The site on this target is mostly greasy: a proline-rich loop, one face of a helix lined with small and aliphatic side chains, and a second loop beside it. A few polar and charged groups sit along the helix edge. A binder has to bury enough hydrophobic surface to hold on, yet fit side chains into shallow, uneven ground without clashing or stranding polar groups. The target is a methyltransferase from Lewinellaceae, and the sequence shown may be one domain of it. The binder is a nanobody. Every structure and every verdict below was computed; nobody has measured binding for any of these designs.

Target sequence: MLNATLPPPPPHYNRLATLCVVNGFTMPSALPEGQLLRTLVASKPGGNILELGTGMGLSLAWMVDGLRGGASILSLDNDTQLVDIVSAEIQNPDVTILTVDGDAWIQQYDGPKFDLIFADTWPGKYRFLEETIDLLAPGGLYVADDMNEQANWPEGHAEKAAKLIETLIDHPKLDCTYLDWSTGVILGTRL

Starting nanobody: QVQLVQSGGGLVQAGGSLRLSCAASVRLDDLLLIGWYRQAPGKQRELVADILADDFTLYADSGKGRFTISRDNAKNTVYLQMNRLKPEDTAVYYCHAIVWYDLNNRAWGQGTQVTVSS

The predicted pose of the binder on its target:
Amino acid sequence: MLNATLPPPPPHYNRLATLCVVNGFTMPSALPEGQLLRTLVASKPGGNILELGTGMGLSLAWMVDGLRGGASILSLDNDTQLVDIVSAEIQNPDVTILTVDGDAWIQQYDGPKFDLIFADTWPGKYRFLEETIDLLAPGGLYVADDMNEQANWPEGHAEKAAKLIETLIDHPKLDCTYLDWSTGVILGTRL
Amino acid sequence: QVQLVQSGGGLVQAGGSLRLSCAASVRLDDLLLIGWYRQAPGKQRELVADILADDFTLYADSGKGRFTISRDNAKNTVYLQMNRLKPEDTAVYYCHAIVWYDLNNRAWGQGTQVTVSS
């Protein structure tokens, strides 16, 4: 149970949330997961952070608030409109937001490994999972949410999510824990 | 669940003024936005004015220059001052709010009738 006094939202969050409401976007807002993401990013001072699925930048705003020691974030989305909106609001030299095809990017990336990957879209979760795990440095974190069944899920998606959880828990390259909390969170450390 | 309790409104002659109030069950600092919609008979509900968490205000064209939205954090209350009222302003006015941490749940007040006679 949270305290009666809520923590303040991170910088940029309210502006991006207002833009969600004004543009009619239905964006889930899970306060505990935002706070977790901020904490996990803060555990990686100077680290390379990847977000797969920028969306309207609500999770990104939390992660930016966690940056320490020259850490940087690369955030990817295939939707040019969303990337343009979020890039205009979050103008931070340590944050790069790109419009790319996630499937292609994951397969073609040959740069430095990441210390944390937040997988918020099908690329890196339900497609190209192995390739995504290979982008992590040893000790790096794989983080995914929306793993618990929700009323708005299409038929059959719950089975896909359950199978993904099973795959990650048994994965030879990860030490994963499934958190049955909030929207359902996977937290895995690259071995 | 956010509860919104409205007060004010009533009958006024054209050119007159009214002040609407909306008291929230949560601190105003926990709101992403709070403001008013209105609905005239046979018409769709339309935005009148919003005040955001950073005190930025949005006004619909129909009331711009005549209506002023303001807040009193100590009372968890927002006010809509309506001046130079016109018969076209006759409607039920609904307070609405969204908390910053749950964007999918818009709360509504009970509604307040405003009637502007010619």

Binder residues are numbered straight along the chain, not by an antibody scheme. In the starting model, binder Trp100 in CDR3 was the broadest anchor, packing on target Pro9, Tyr13, Leu31 and Trp62, with its backbone hydrogen-bonded to Tyr13. Nearby, binder Tyr101 covered target Leu6 and Leu31, and Asp30 in CDR1 lay against Leu6. Along the helix, binder Leu32 met Asn14 and Ala17, Ile98 met Val21, and Leu103 met Ala17.

## Candidate 1: Leu52→Ser

This CDR2 substitution improved predicted binding over the starting design and became the running best. Leu52 had only grazed target Thr18, and Ser52 made no lasting contact. The gains were next door: binder Leu33 now packed on Val21 and Phe56 on Thr18. Perhaps the smaller side chain gave these neighbors room to settle.

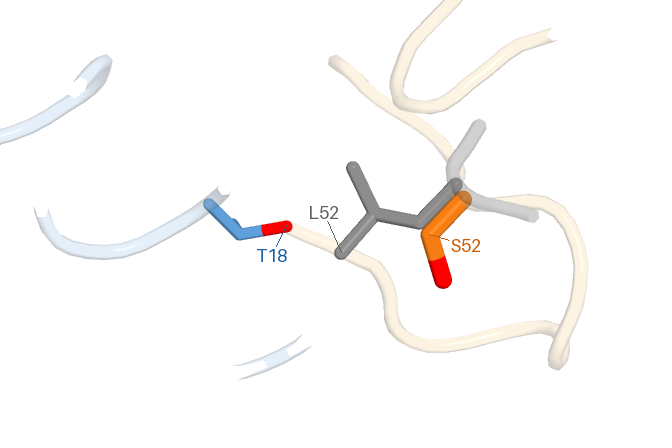
Leu52→Ser near target Thr18, with the old side chain gray, the new one orange and the target blue. Only one of the repeated predictions is pictured each time, with dashes for its possible hydrogen bonds; the discussion ignores those that don't recur across predictions.

## Candidate 2: Ala53→Trp + Leu103→Phe

Together these substitutions, in CDR2 and CDR3, were expected to hurt badly, and the running best stayed. Ala53 had no steady target contact, while Leu103 packed on target Ala17. The model gave no trustworthy placement for the variant, so its contacts cannot explain the drop. Both changes add aromatic bulk, but neither can be blamed separately.

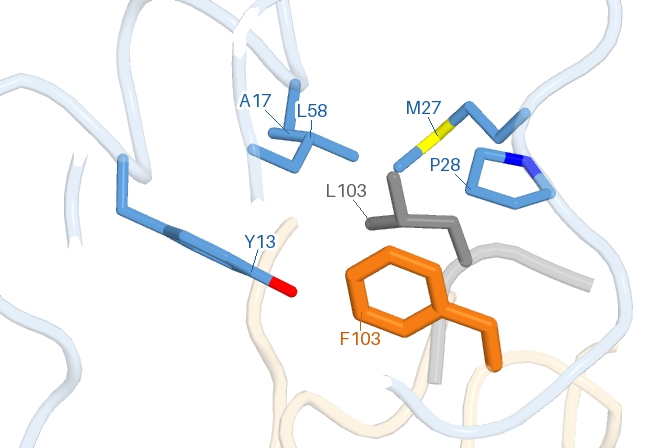
Leu103→Phe among target Tyr13, Ala17, Met27, Pro28 and Leu58.

## Candidate 3: Leu33→Ile + Ala53→Trp

This pair also fell far behind in the prediction and was set aside. In the running best, CDR1 residue Leu33 packed on target Val21, and Ala53 touched nothing steadily. Ile is as greasy as Leu but shaped differently, so lost hydrophobicity at 33 is an unlikely cause. With no reliable pose, the fault cannot be assigned to either position.

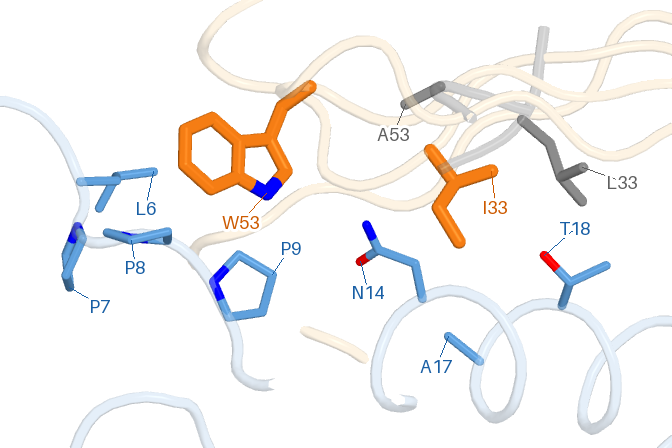
Leu33→Ile and Ala53→Trp, with target Leu6, Pro7, Pro8, Pro9, Asn14, Ala17 and Thr18.

## Candidate 4: Leu33→Gln + Phe56→Glu

Predicted binding was sharply reduced, and the running best was kept. Leu33 had packed on target Val21, and Phe56, in CDR2, on Arg15 and Thr18. The substitutions replaced two hydrophobic side chains with a polar one and an acidic one. Losing that greasy surface probably cost more than any attraction between Glu56 and Arg15 could repay, though the variant's placement was too uncertain to check.

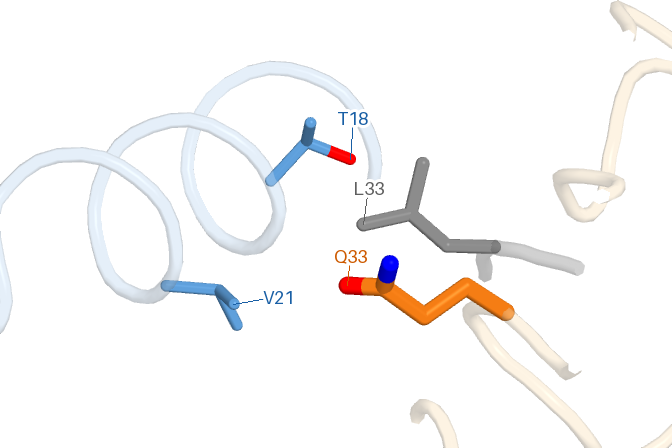
Leu33→Gln beside target Thr18 and Val21.

## Candidate 5: Leu32→Asp + Leu103→Gln

This candidate came out far behind, leaving the running best in place. Both leucines had packed on target Ala17, with binder Leu32 also touching Asn14. A charged group and a polar one are poor partners for Ala17's small nonpolar surface, a likely reason for the loss. No dependable pose emerged, and the pair does not show which change mattered more.

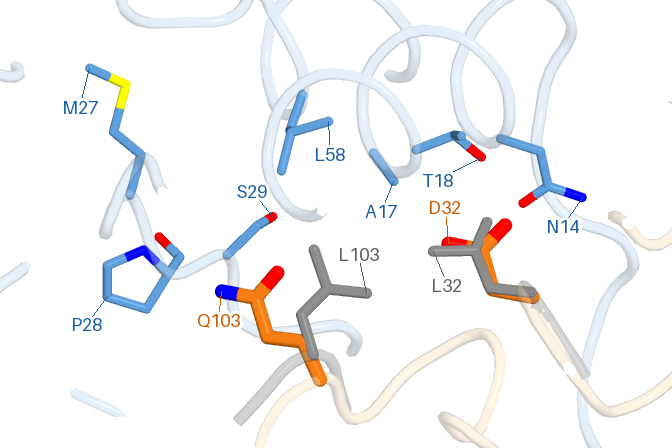
Leu32→Asp and Leu103→Gln laid onto the earlier design's pose, near target Asn14, Ala17, Thr18, Met27, Pro28, Ser29 and Leu58.

## Candidate 6: Leu33→Val + Ile98→Phe

Here too the prediction was much worse, and the substitutions were dropped. Leu33 and Ile98, from CDR1 and CDR3, had both packed on target Val21. One became smaller and the other larger while both stayed hydrophobic, so the mismatch may be one of size. The modelled position was not reliable enough to confirm that.

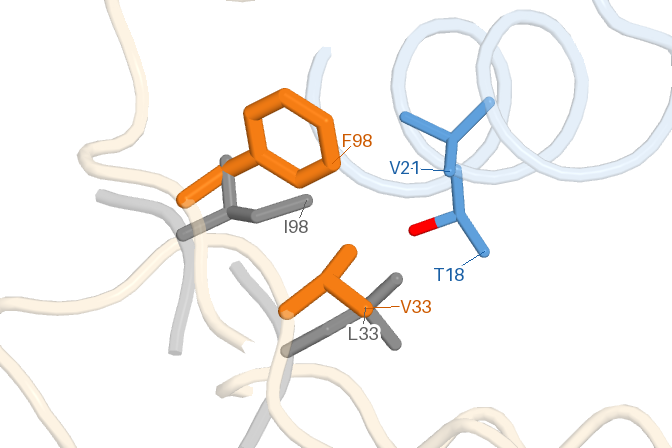
Leu33→Val and Ile98→Phe around target Thr18 and Val21.

## Candidate 7: Leu103→Trp

Tested alone, this CDR3 substitution reduced predicted binding, so Leu103 stayed. Yet contact increased: Leu103 had packed only on target Ala17, whereas Trp103 also reached Cys20, Val21, Met27 and Leu58. The contacts do not explain the result. Trp's sheer size may carry a cost that a list of neighbors does not show.

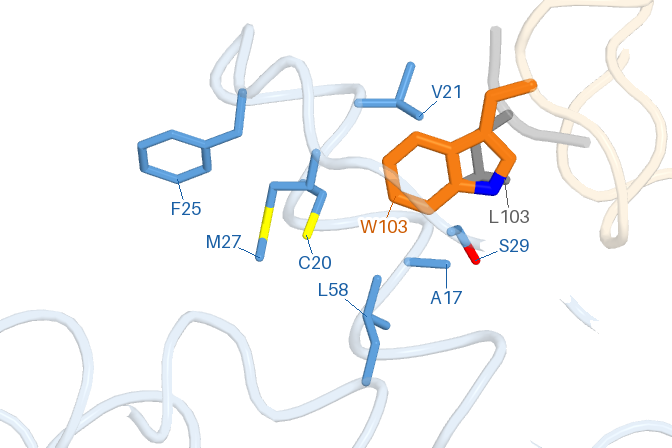
Leu103→Trp among target Ala17, Cys20, Val21, Phe25, Met27, Ser29 and Leu58.

## Candidate 8: Leu32→Trp + Tyr101→Trp

The double substitution was predicted to be far worse, and the running best carried on. Leu32 had packed on target Asn14 and Ala17, while Tyr101 had covered Leu6 and Leu31. Both replacements are bulkier, and crowding is a plausible cause. The model could not place the variant with confidence, and the two effects remain tangled.

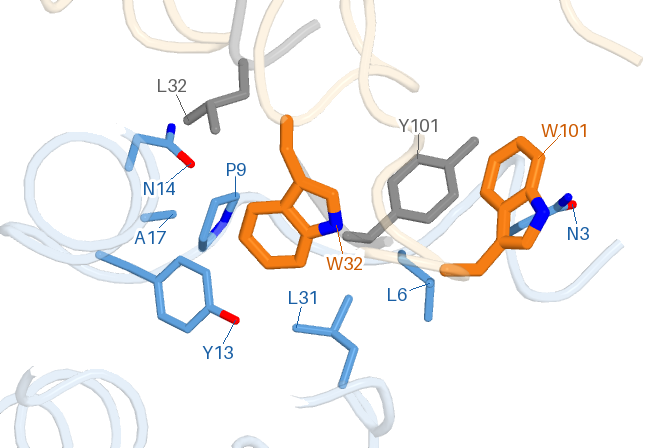
Leu32→Trp and Tyr101→Trp, with target Asn3, Leu6, Pro9, Tyr13, Asn14, Ala17 and Leu31.

## Candidate 9: Ala53→Trp

On its own, this substitution came out behind in the prediction and was not kept. Ala53 had no steady partner; Trp53 packed on target Pro9 and Asn14. But the whole pose shifted, and binder Phe56 lost its packing on Thr18. The new contact apparently did not pay for that rearrangement.

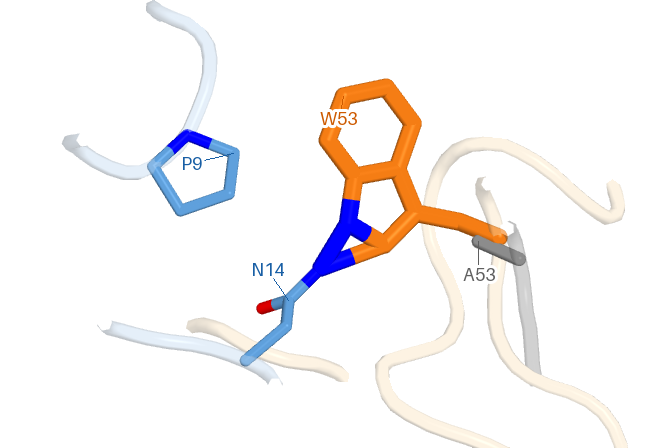
Ala53→Trp beside target Pro9 and Asn14.

## Candidate 10: Asp30→Ile + Ala53→Trp

This pair was expected to help, and it became the running best. Asp30 had barely met target Leu6, whereas Ile30 packed on it firmly, a sensible exchange of charge for hydrophobic surface. Trp53 packed on Asn14, although Phe56 again lost Thr18. Trp53 alone had fallen behind, so its value seems to depend on its surroundings; Ile30 was not tested alone.

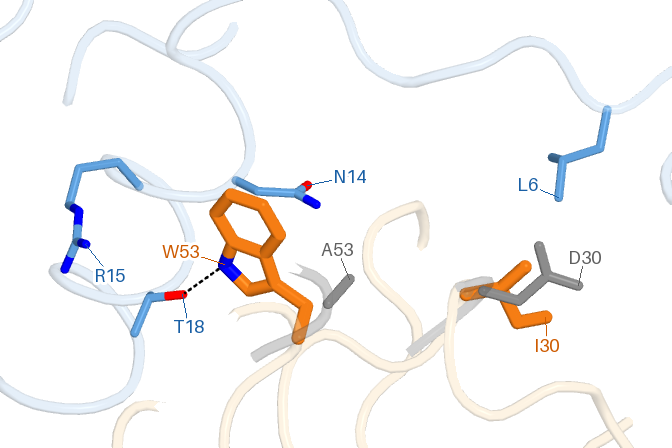
Asp30→Ile and Ala53→Trp near target Leu6, Asn14, Arg15 and Thr18.

## Candidate 11: Leu58→Tyr + Leu103→Tyr

Predicted binding was reduced, and both leucines were retained. At CDR2 position 58, a faint touch on target Val22 became a faint touch on Thr18. Tyr103 kept Ala17 and added Cys20, Val21, Met27 and the target's own Leu58, with a side-chain hydrogen bond to the backbone of Met27. Trp100, however, lost Leu6. The richer contacts at 103 do not account for the decline, and the pair leaves its source open.

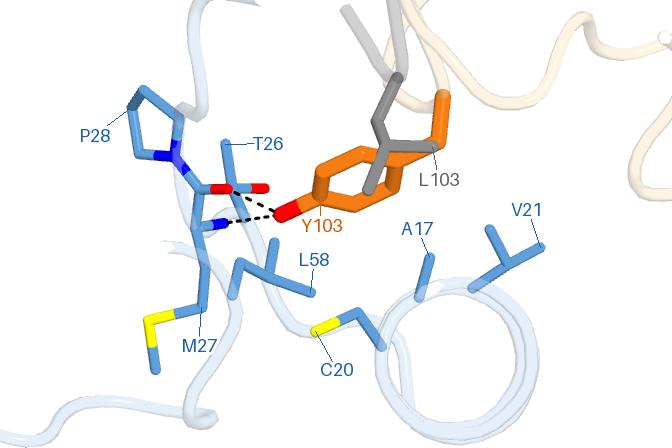
Leu103→Tyr among target Ala17, Cys20, Val21, Thr26, Met27, Pro28 and Leu58.

## Candidate 12: Trp53→Thr + Trp100→Leu

Predicted binding was essentially unchanged, so the running best was not replaced. Thr53 exchanged packing on target Asn14 for a hydrogen bond to it. Leu100 kept Pro9 and Tyr13 but gave up Leu6, Pro8, Leu31 and Trp62. The pose shifted: binder Phe56 picked up Arg15 and Thr18, and the Tyr101 side chain hydrogen-bonded to the backbone of Pro7, while Leu32 lost Thr18 and Leu103 lost Ala17. These gains and losses may have roughly balanced.

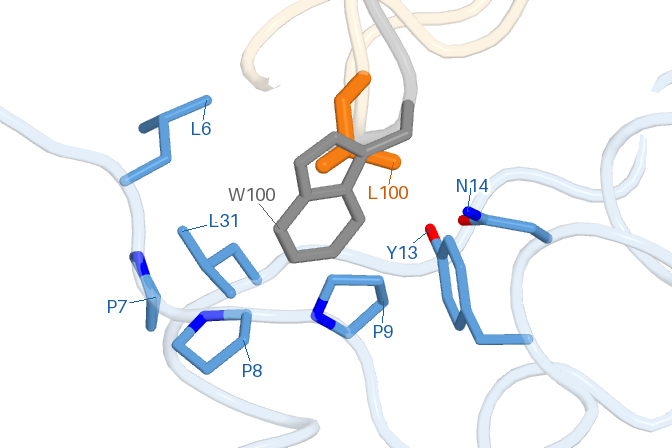
Trp100→Leu with target Leu6, Pro7, Pro8, Pro9, Tyr13, Asn14 and Leu31.

## Candidate 13: Trp53→Pro

This single substitution put the candidate behind in the prediction, and Trp53 stayed. Trp53 had packed on target Asn14; Pro53 made no steady contact. Binder Phe56 did regain Thr18, but that evidently was not enough. The loss of a large aromatic surface is the simplest explanation.

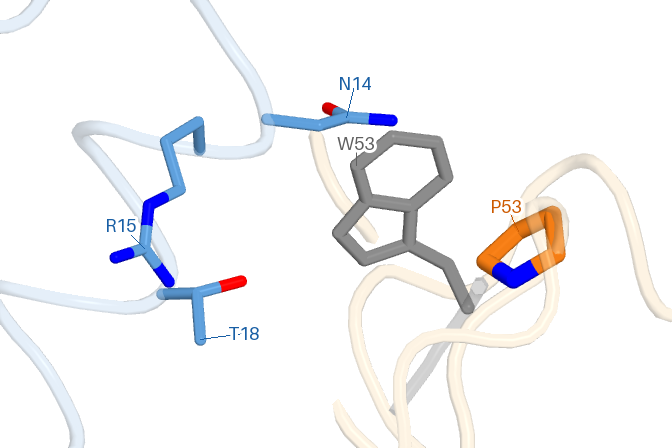
Trp53→Pro near target Asn14, Arg15 and Thr18.

## Candidate 14: Trp53→Pro + Val99→Lys

Adding a CDR3 change to the same proline also gave reduced predicted binding, and neither substitution was adopted. Pro53 again left target Asn14 without its packing partner. Position 99 had no steady target contact as Val or as Lys, so the model offers no sign that the added positive charge found a use.

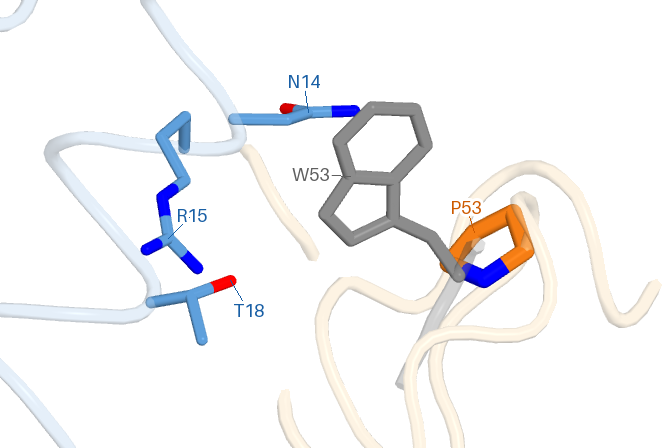
Trp53→Pro, from the pair with Val99→Lys, near target Asn14, Arg15 and Thr18.

## Candidate 15: Ile98→Leu

Even this conservative substitution was expected to hurt, and Ile98 remained. Both side chains packed on target Val21, so the listed contacts do not separate them. Since size and greasiness are nearly equal, the difference may lie in side-chain shape.

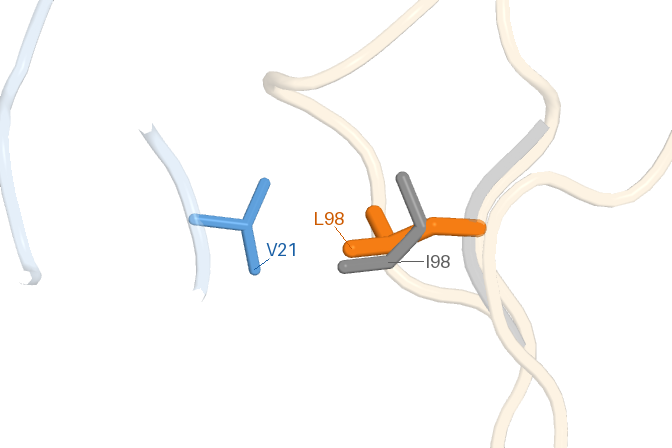
Ile98→Leu against target Val21.

## Candidate 16: Ser52→Leu + Leu103→Phe

This pair came out ahead in the prediction and became the running best, returning position 52 to its original Leu. Leu52 only brushed target Thr18. Phe103 kept Ala17 and added Cys20, Val21, Ser29 and Leu58, while binder Leu32 lost Thr18 and Leu33 lost Val21. Broader hydrophobic burial by Phe103 is a reasonable explanation, but the two substitutions were not separated.

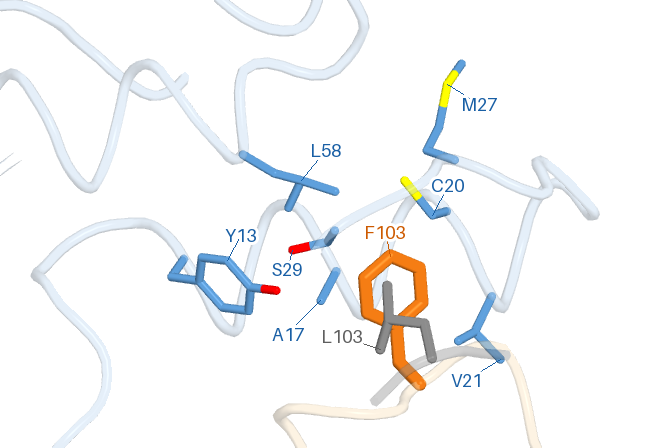
Leu103→Phe among target Tyr13, Ala17, Cys20, Val21, Met27, Ser29 and Leu58.

## Candidate 17: Trp53→Thr + Asn104→Leu

Predicted binding dropped steeply, and the running best held. Trp53 had packed on target Asn14 and Arg15; Thr53 scarcely reached Asn14. In CDR3, the Asn104 side chain had hydrogen-bonded to the backbone of Met27, a bond Leu cannot make. Leu104 packed on Thr26 and Pro28 instead, and Phe103 lost Ser29. Losing the polar link may have contributed, but the shares of the two changes are unknown.

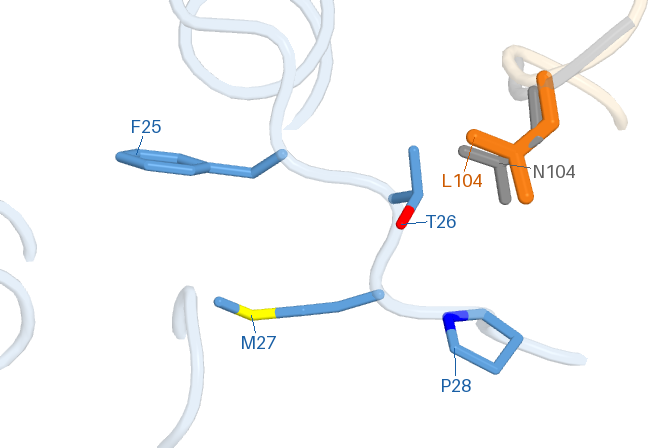
Asn104→Leu near target Phe25, Thr26, Met27 and Pro28.

## Candidate 18: Ile98→Tyr

The substitution reduced predicted binding, so Ile98 was kept. Tyr98 still packed on target Val21, as Ile98 had, and the contacts alone do not explain the loss. The larger, partly polar ring may simply suit this spot less well.

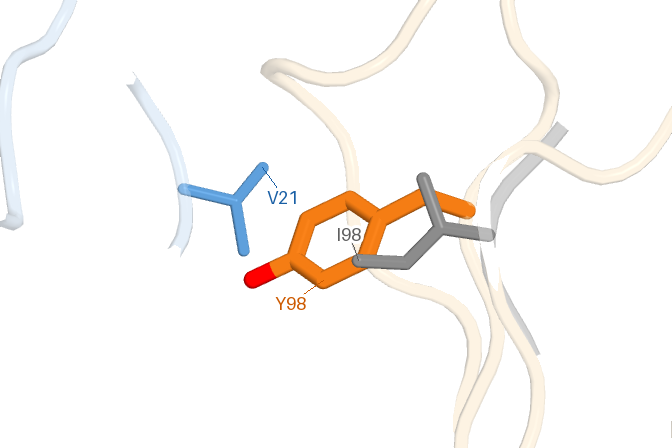
Ile98→Tyr against target Val21.

## The design that emerged

The overall best was the design from candidate 16. It differs from the start by Asp30→Ile, Ala53→Trp and Leu103→Phe, and its predicted binding is far better. Confidence in its modelled interface is moderate.

Final nanobody: QVQLVQSGGGLVQAGGSLRLSCAASVRLDILLLIGWYRQAPGKQRELVADILWDDFTLYADSGKGRFTISRDNAKNTVYLQMNRLKPEDTAVYYCHAIVWYDFNNRAWGQGTQVTVSS

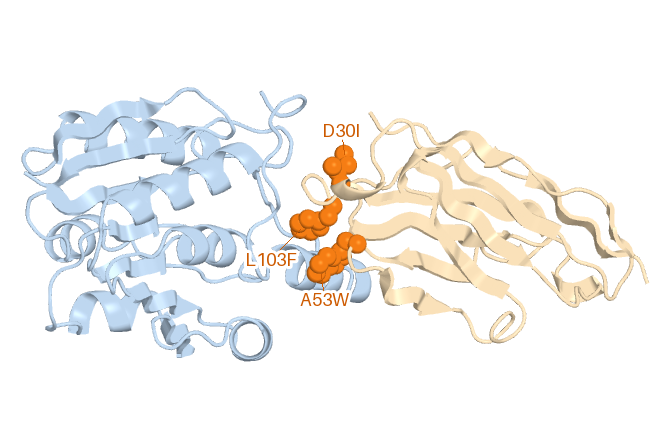
The whole final complex, with the target pale blue, the binder pale orange and the side chains changed from the start as orange spheres.

## What this target wants from a binder

The predictions favor a mostly hydrophobic surface with a few well-placed polar links. Binder position 30 should offer a greasy side chain to target Leu6; Ile served there, though only alongside Trp53. Trp53 suits the edge formed by Asn14 and Arg15, but only in the right setting: it hurt alone and helped beside Ile30. Pro is best avoided there.

Along the helix, keep Ile98 against Val21, since Leu and Tyr each fell behind. Position 103 favors Phe over the helix and target Leu58, with the caveat that Phe arrived with Leu52. More contact is not automatically better, as Trp103 showed. Leu32 and Leu33 are safest left alone, although every change to them came in a pair. Position 52 tolerates Ser or Leu, depending on context.

Trp100 and Tyr101 cover the proline-rich loop and Leu31. Trp100 may be less essential than its many contacts suggest, because Leu100 with Thr53 broke even. Asn104 is worth keeping for its hydrogen bond to the Met27 backbone, though its loss was tested only together with Thr53. Above all, the predictions advise against putting charged or polar groups where Leu side chains meet Ala17 and Val21, and against adding aromatic bulk without checking how the rest of the interface responds.